A glutamine on the first helix of the target, a GAF domain-containing protein from Gammaproteobacteria, offers a polar amide between a leucine and a methionine. The starting design, a 66-residue minibinder, meets it with side chains from three helices. None of these binders has been made or assayed, and all structures and binding effects are predictions.

Target sequence: MSHLLLAQWRSMTADESDLLVKSSQLSAFIMQTIEDISWAGFYWKRQGQLVVGAYQGPVACTRIALDKGVCGNCFTTGKVQIVDDVHSFAGHIACDINSASEVVYPLFYDDRCIGVFDIDSYKLARFDETIVKEIELICKDFMLTTDFTLINHW

Starting binder sequence: MIKNYKDIDEETLEKVIERMSSEEYQKLMAYYIELRKRSKGLTQKEILAKVVFKYFPDELEEVLSQ

Modelled complex:
């Protein structure tokens, strides 16, 4: 099976391991290569909250409680969250009032969820099973190839 | 011999891109972004195929010859 998005990601970031660089590039990569994405970015666990990291898109919520919203549900369950209509999600946090659908990926380092990668669209049901799996492969490569040795100072 | 970008399958595109340095990929993305603005109705794969066919013909031929 072809993994064209993964190949592009790996070529773009070959020999790069810096967290700031790679998280910035992943956010931009998602925005540039996938149609109808309104926001792509990271929330990292810091001092008991999910705190916004590198992202592309409109200004966003800077801090989210660990158990609130789609991002909080992703963090607490450790499972990918696919939300076809954010207005039907109990406890949704509207950082962008125009957001319609969302996918959130848990990010595991040393068997702990240390944050999430969040992607929004202004279109309902934007994230079908195929694109969700392709992005998941990219998130796994990101986590395997990025240097997280400084993450404990966050 | 490939005569049309539409004849480039996804696995061939993947192989071409996998062989690129990050600098070569950044050139590809610059062409992709510009072409996407003018390419209503084309998928991501089709736009990438068009970029590879037009701007990376030697790299394409190298993959096809394997």

Each variant is compared with the parent sequence, the best design at that point. Residues belong to the binder unless labelled as the target's.

## Variant 1

Q44→H + F53→S is predicted to destabilize the complex greatly. On helix 3, Q44 hydrogen-bonds to the backbone of target T33, while F53 has no lasting target contact. The variant cannot be placed reliably, so its contacts are unknown and neither mutation can be singled out.

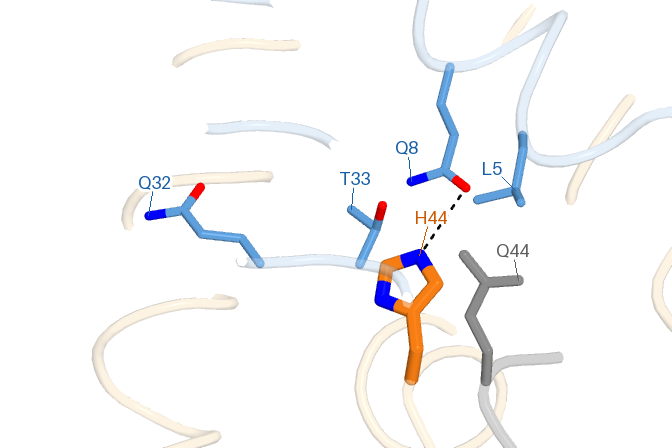
Q44→H, with the old side chain in gray, the new one in orange, and target L5, Q8, Q32 and T33 in blue. Each close-up shows one of several predicted models, with close polar atoms joined by dashes; only those that persist from model to model count as bonds in the text.

## Variant 2

With S22→K + R36→K, both on helix 2, predicted binding is weaker. K36 keeps the arginine's hydrogen bond to the backbone of target Q32. S22 rests against target M12, whereas K22 only grazes target S11, M12, A14 and E16, suggesting that a long, charged side chain fits less well here.

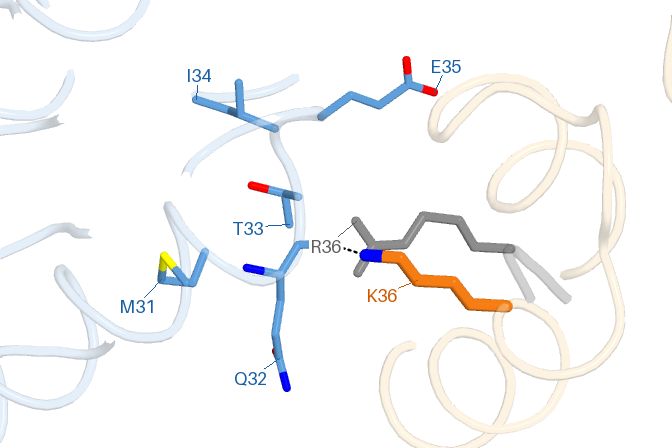
R36→K beside target residues M31 through E35.

## Variant 3

M20→S + Q44→T makes predicted binding much weaker. Loop residue M20 brushes target S11, and Q44 bonds to the backbone of target T33. Threonine may be too short to replace that amide, but the variant's placement is uncertain and either mutation could be responsible.

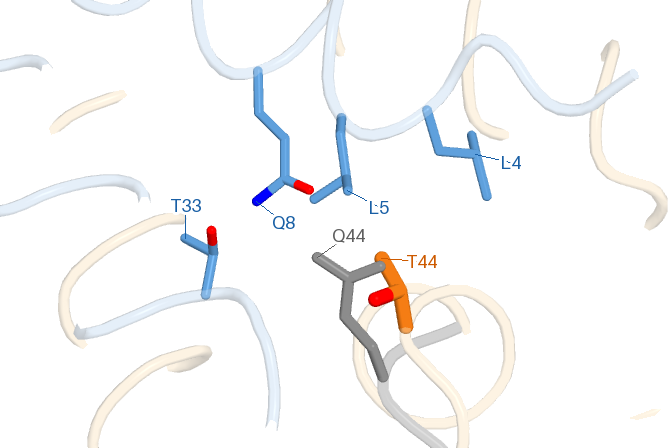
Q44→T with target L4, L5, Q8 and T33.

## Variant 4

E18→S + I33→E is predicted to stabilize the complex. On helix 1, S18 skims target A7 and S11 as the glutamate does. On helix 2, I33 hardly reaches target Q32, but E33 hydrogen-bonds to it. M29 also settles against target Q32, while R36 loses its bond to that residue's backbone. Pairing a carboxylate with an amide plausibly explains the gain, though neither mutation is tried alone. Both enter the parent sequence.

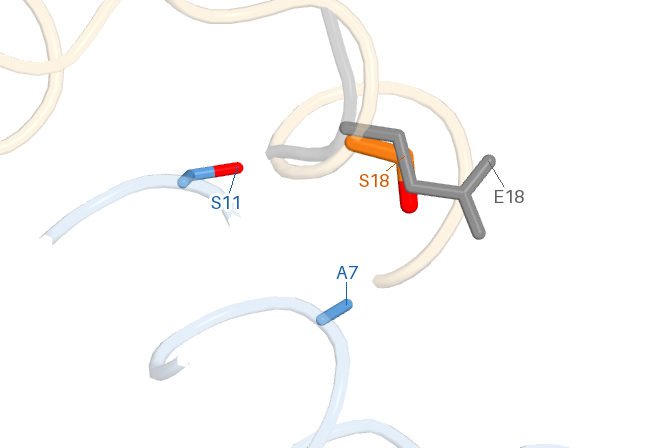
E18→S near target A7 and S11.

## Variant 5

Predicted binding is far weaker for E10→G + R36→Q. In the parent sequence, E10 on helix 1 hydrogen-bonds to target S2 and lies against target S2 and L4; R36 now only grazes target E35. No dependable arrangement emerges for the variant. Glycine removes a contacting side chain and may loosen the helix, making it the likelier cause.

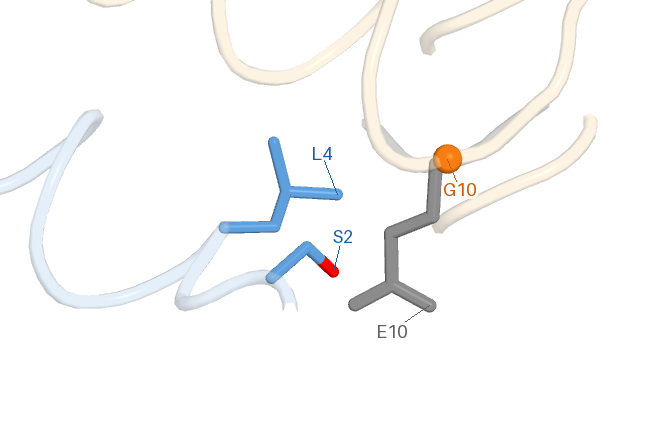
E10→G, overlaid on the parent's pose, with target S2 and L4.

## Variant 6

I17→V + S18→K is predicted to destabilize the complex severely. I17 on helix 1 sits against target A7 and Q8, and its backbone hydrogen-bonds to target S11; S18 makes only marginal contact. The smaller valine may underfill this space, but the variant has no trustworthy modelled position, and the lysine could also contribute.

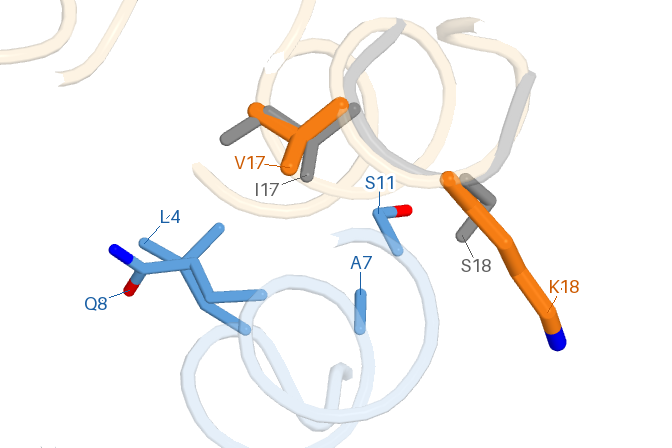
I17→V + S18→K, overlaid on the parent's pose, with target L4, A7, Q8 and S11.

## Variant 7

L13→I + R36→D leaves predicted binding much weaker. L13 on helix 1 makes a hydrophobic contact with target L4, and R36 lies at the edge of target E35. The new contacts are unresolved. Branching nearer the backbone could spoil the fit at position 13, and aspartate could repel the target's glutamate.

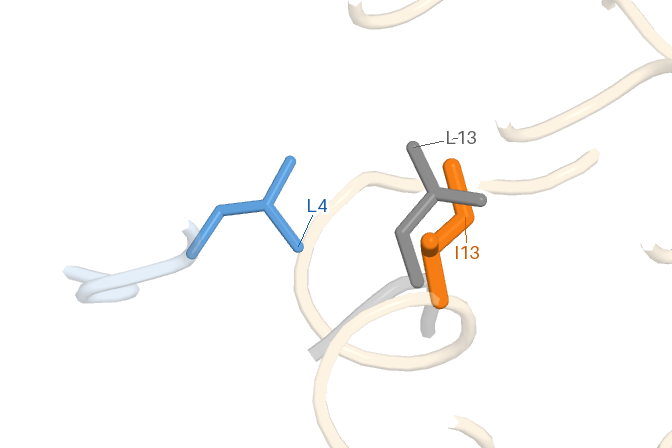
L13→I next to target L4.

## Variant 8

For S18→L + M20→L, the prediction is a much less stable complex. L18 turns a glancing contact into packing against target A7, and L20 makes a backbone hydrogen bond to target S11, which M20 only brushes. M29 loses its packing with target Q32. These contacts do not explain so large a loss.

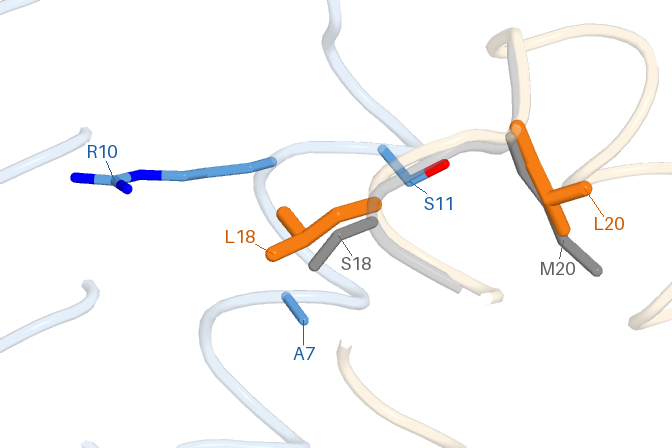
S18→L + M20→L with target A7, R10 and S11.

## Variant 9

With Q26→M, predicted binding is stronger. Q26 on helix 2 has no persistent target contact, while M26 lightly touches target M12. Farther off, E14 gains a hydrogen bond to target S2 and packing against target L4. A nonpolar neighbour may suit the target's methionine, though the direct contact is slight. M26 is carried forward.

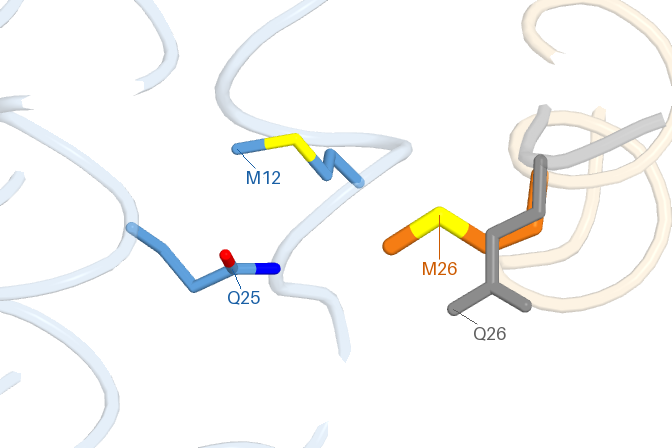
Q26→M near target M12 and Q25.

## Variant 10

Y25→M is predicted to destabilize the complex. Both side chains reach from helix 2 to target Q8, S11 and M12, but only tyrosine hydrogen-bonds to target Q8. Elsewhere, M29 gains contact with target F29, and Q44 and L48 with target Q8, while E10 and E14 lose some packing at the target's N-terminus. The gains apparently do not make up for this and the missing tyrosine.

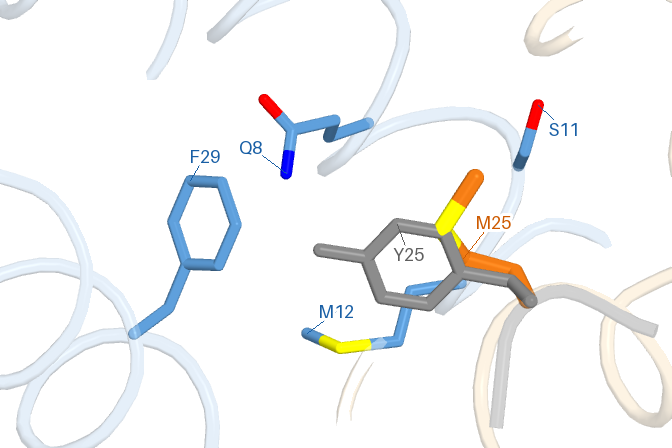
Y25→M among target Q8, S11, M12 and F29.

## Variant 11

Y25→F + R36→M gives far weaker predicted binding. F25 preserves the packing against target Q8, S11 and M12 but, lacking a hydroxyl, loses the hydrogen bond. M36 grazes target Q32, where R36 has no regular contact, and E10 and E14 again lose packing. The hydroxyl probably matters, although the second mutation clouds the comparison.

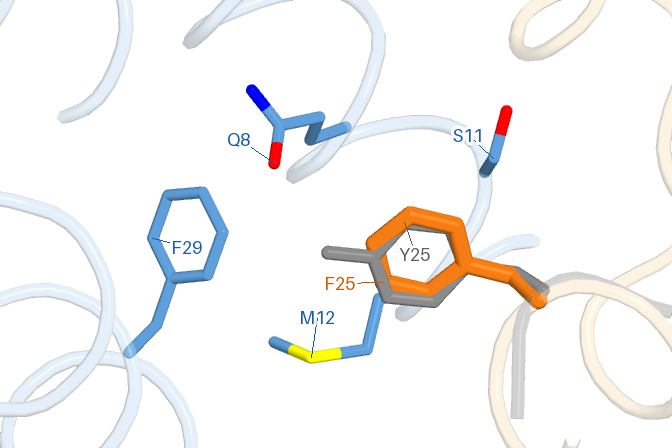
Y25→F among target Q8, S11, M12 and F29.

## Variant 12

Y32→F + Q44→N is predicted to stabilize the complex. F32 gives up the tyrosine's faint contact with target Q32. Q44, in this parent sequence, bonds to the backbone of target Q32 and lies along target T33, I34 and E35. N44 instead rests on target E35 and hydrogen-bonds to it through its own backbone. E14 loses its bond to target S2. The shorter amide may seat helix 3 better against this target loop, but the mutations' effects cannot be separated. Both are kept.

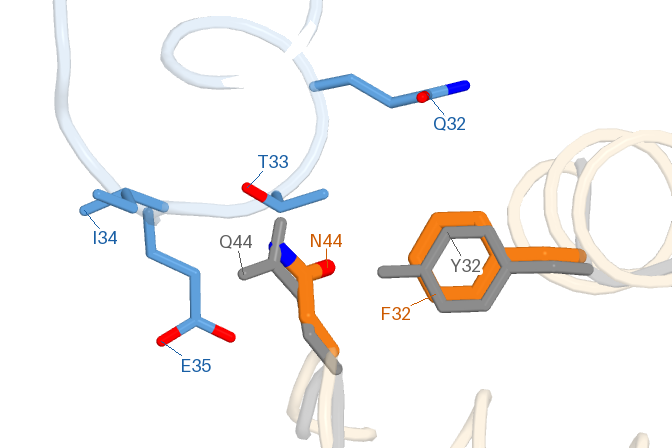
Y32→F + Q44→N with target Q32, T33, I34 and E35.

## Variant 13

On the updated parent sequence, Y25→M makes predicted binding much weaker. Methionine again keeps the local packing without the hydrogen bond to target Q8. M29 shifts from target Q32 to target F29, M26 closes on target M12, and F32 meets target T33. E10 loses packing with target S2, and N44 with target E35. The added nonpolar contact seems a poor exchange.

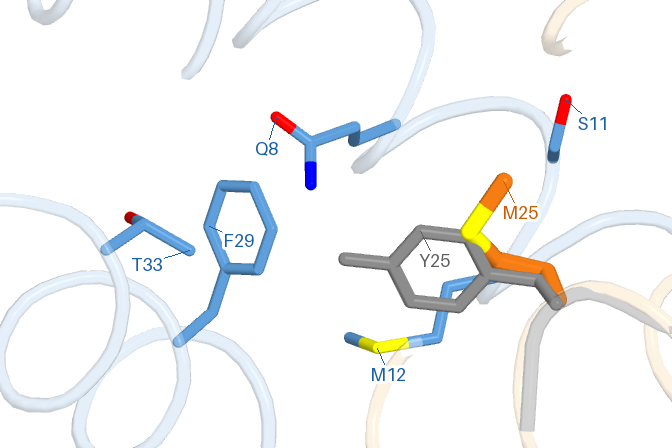
Y25→M with target Q8, S11, M12, F29 and T33.

## Variant 14

A49→K is predicted to destabilize the complex sharply. A49 on helix 3 has no consistent target contact, and the variant's placement is unclear, so contacts offer no explanation. A bulky, charged residue might disturb the packing of the binder's own helices.

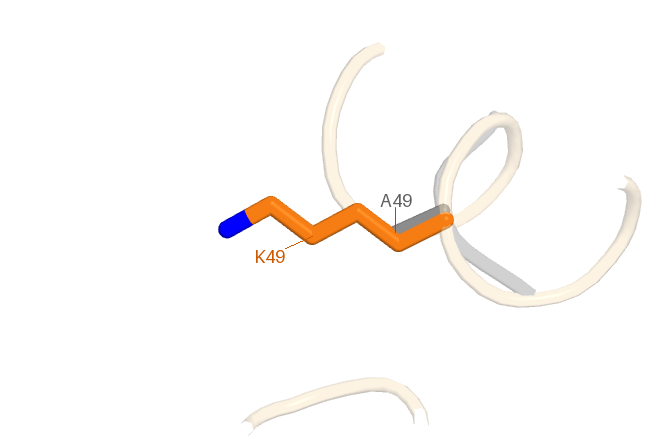
A49→K, overlaid on the parent's pose, with no target residue close enough to draw.

## Variant 15

With E10→W + E11→L, predicted binding is far weaker. E10 bonds to target S2 and packs against target S2 and L4, while E11 only skims target S2. The variant cannot be positioned with confidence. As with glycine earlier, losing the carboxylate at position 10 may be costly, though both cases include another mutation.

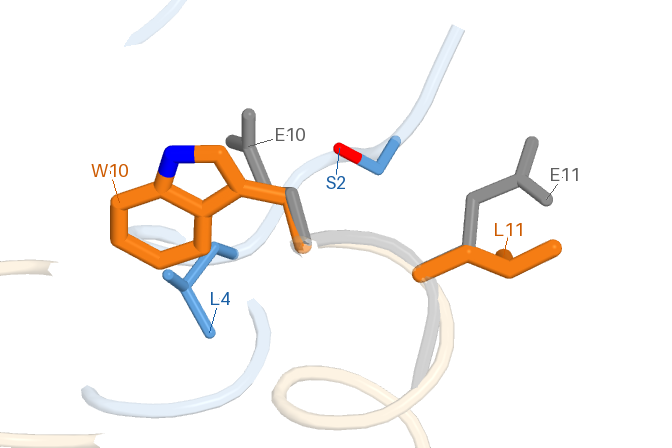
E10→W + E11→L, overlaid on the parent's pose, with target S2 and L4.

## Variant 16

S18→K + Y25→M is predicted to destabilize the complex greatly. K18 packs against target A7, which serine only grazes, but M25 again lacks the bond to target Q8. M26, M29, F32 and N44 change contacts as in variant 13, and E14 loses packing with target H3. Since Y25→M alone causes a large loss in this parent sequence, the lysine's share is unclear.

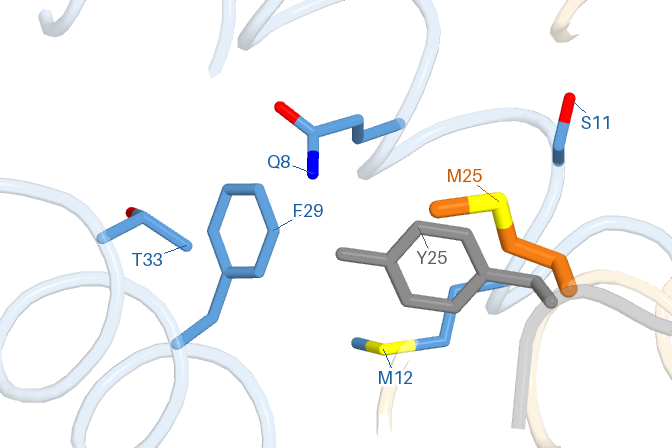
Y25→M beside target Q8, S11, M12, F29 and T33.

## The resulting design

The best design is variant 12, which carries E18→S + Q26→M + Y32→F + I33→E + Q44→N. Its interface is modelled with confidence, and its predicted binding is far stronger than the starting design's.

Final binder sequence: MIKNYKDIDEETLEKVISRMSSEEYMKLMAYFEELRKRSKGLTNKEILAKVVFKYFPDELEEVLSQ

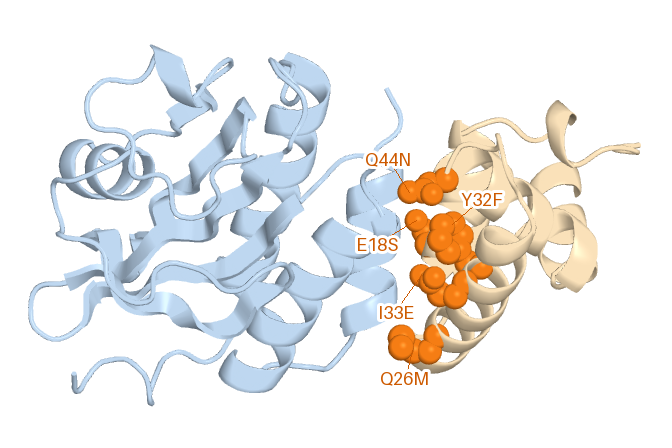
The final complex, with the target in pale blue, the binder in pale orange, and side chains that differ from the start as orange spheres.

## What the predictions favor

Along the target's first helix, the predictions favor close packing combined with specific hydrogen bonds. The clearest preference is for tyrosine at binder position 25, which covers target Q8, S11 and M12 while bonding to the glutamine. Near target M12, they favor methionine at 26 and probably a small residue at 22. E10 and E14 supply polar contacts at the target's N-terminus, L13 and L48 cover target L4, and I17 lies against target A7 and Q8. Support for E10, L13 and I17 comes only from paired mutations, and E14 and L48 are never varied.

Across target Q32 to E35, the favored design has a hydrogen-bonding glutamate at binder position 33 and a short amide at 44, each introduced alongside another mutation.

The predictions argue against methionine at 25 and lysine at 49. Less directly, they disfavor phenylalanine at 25, glycine or tryptophan at 10, leucine or lysine at 18, and histidine or threonine at 44. Extra packing is not enough on its own, since several variants gain it while their predicted binding weakens.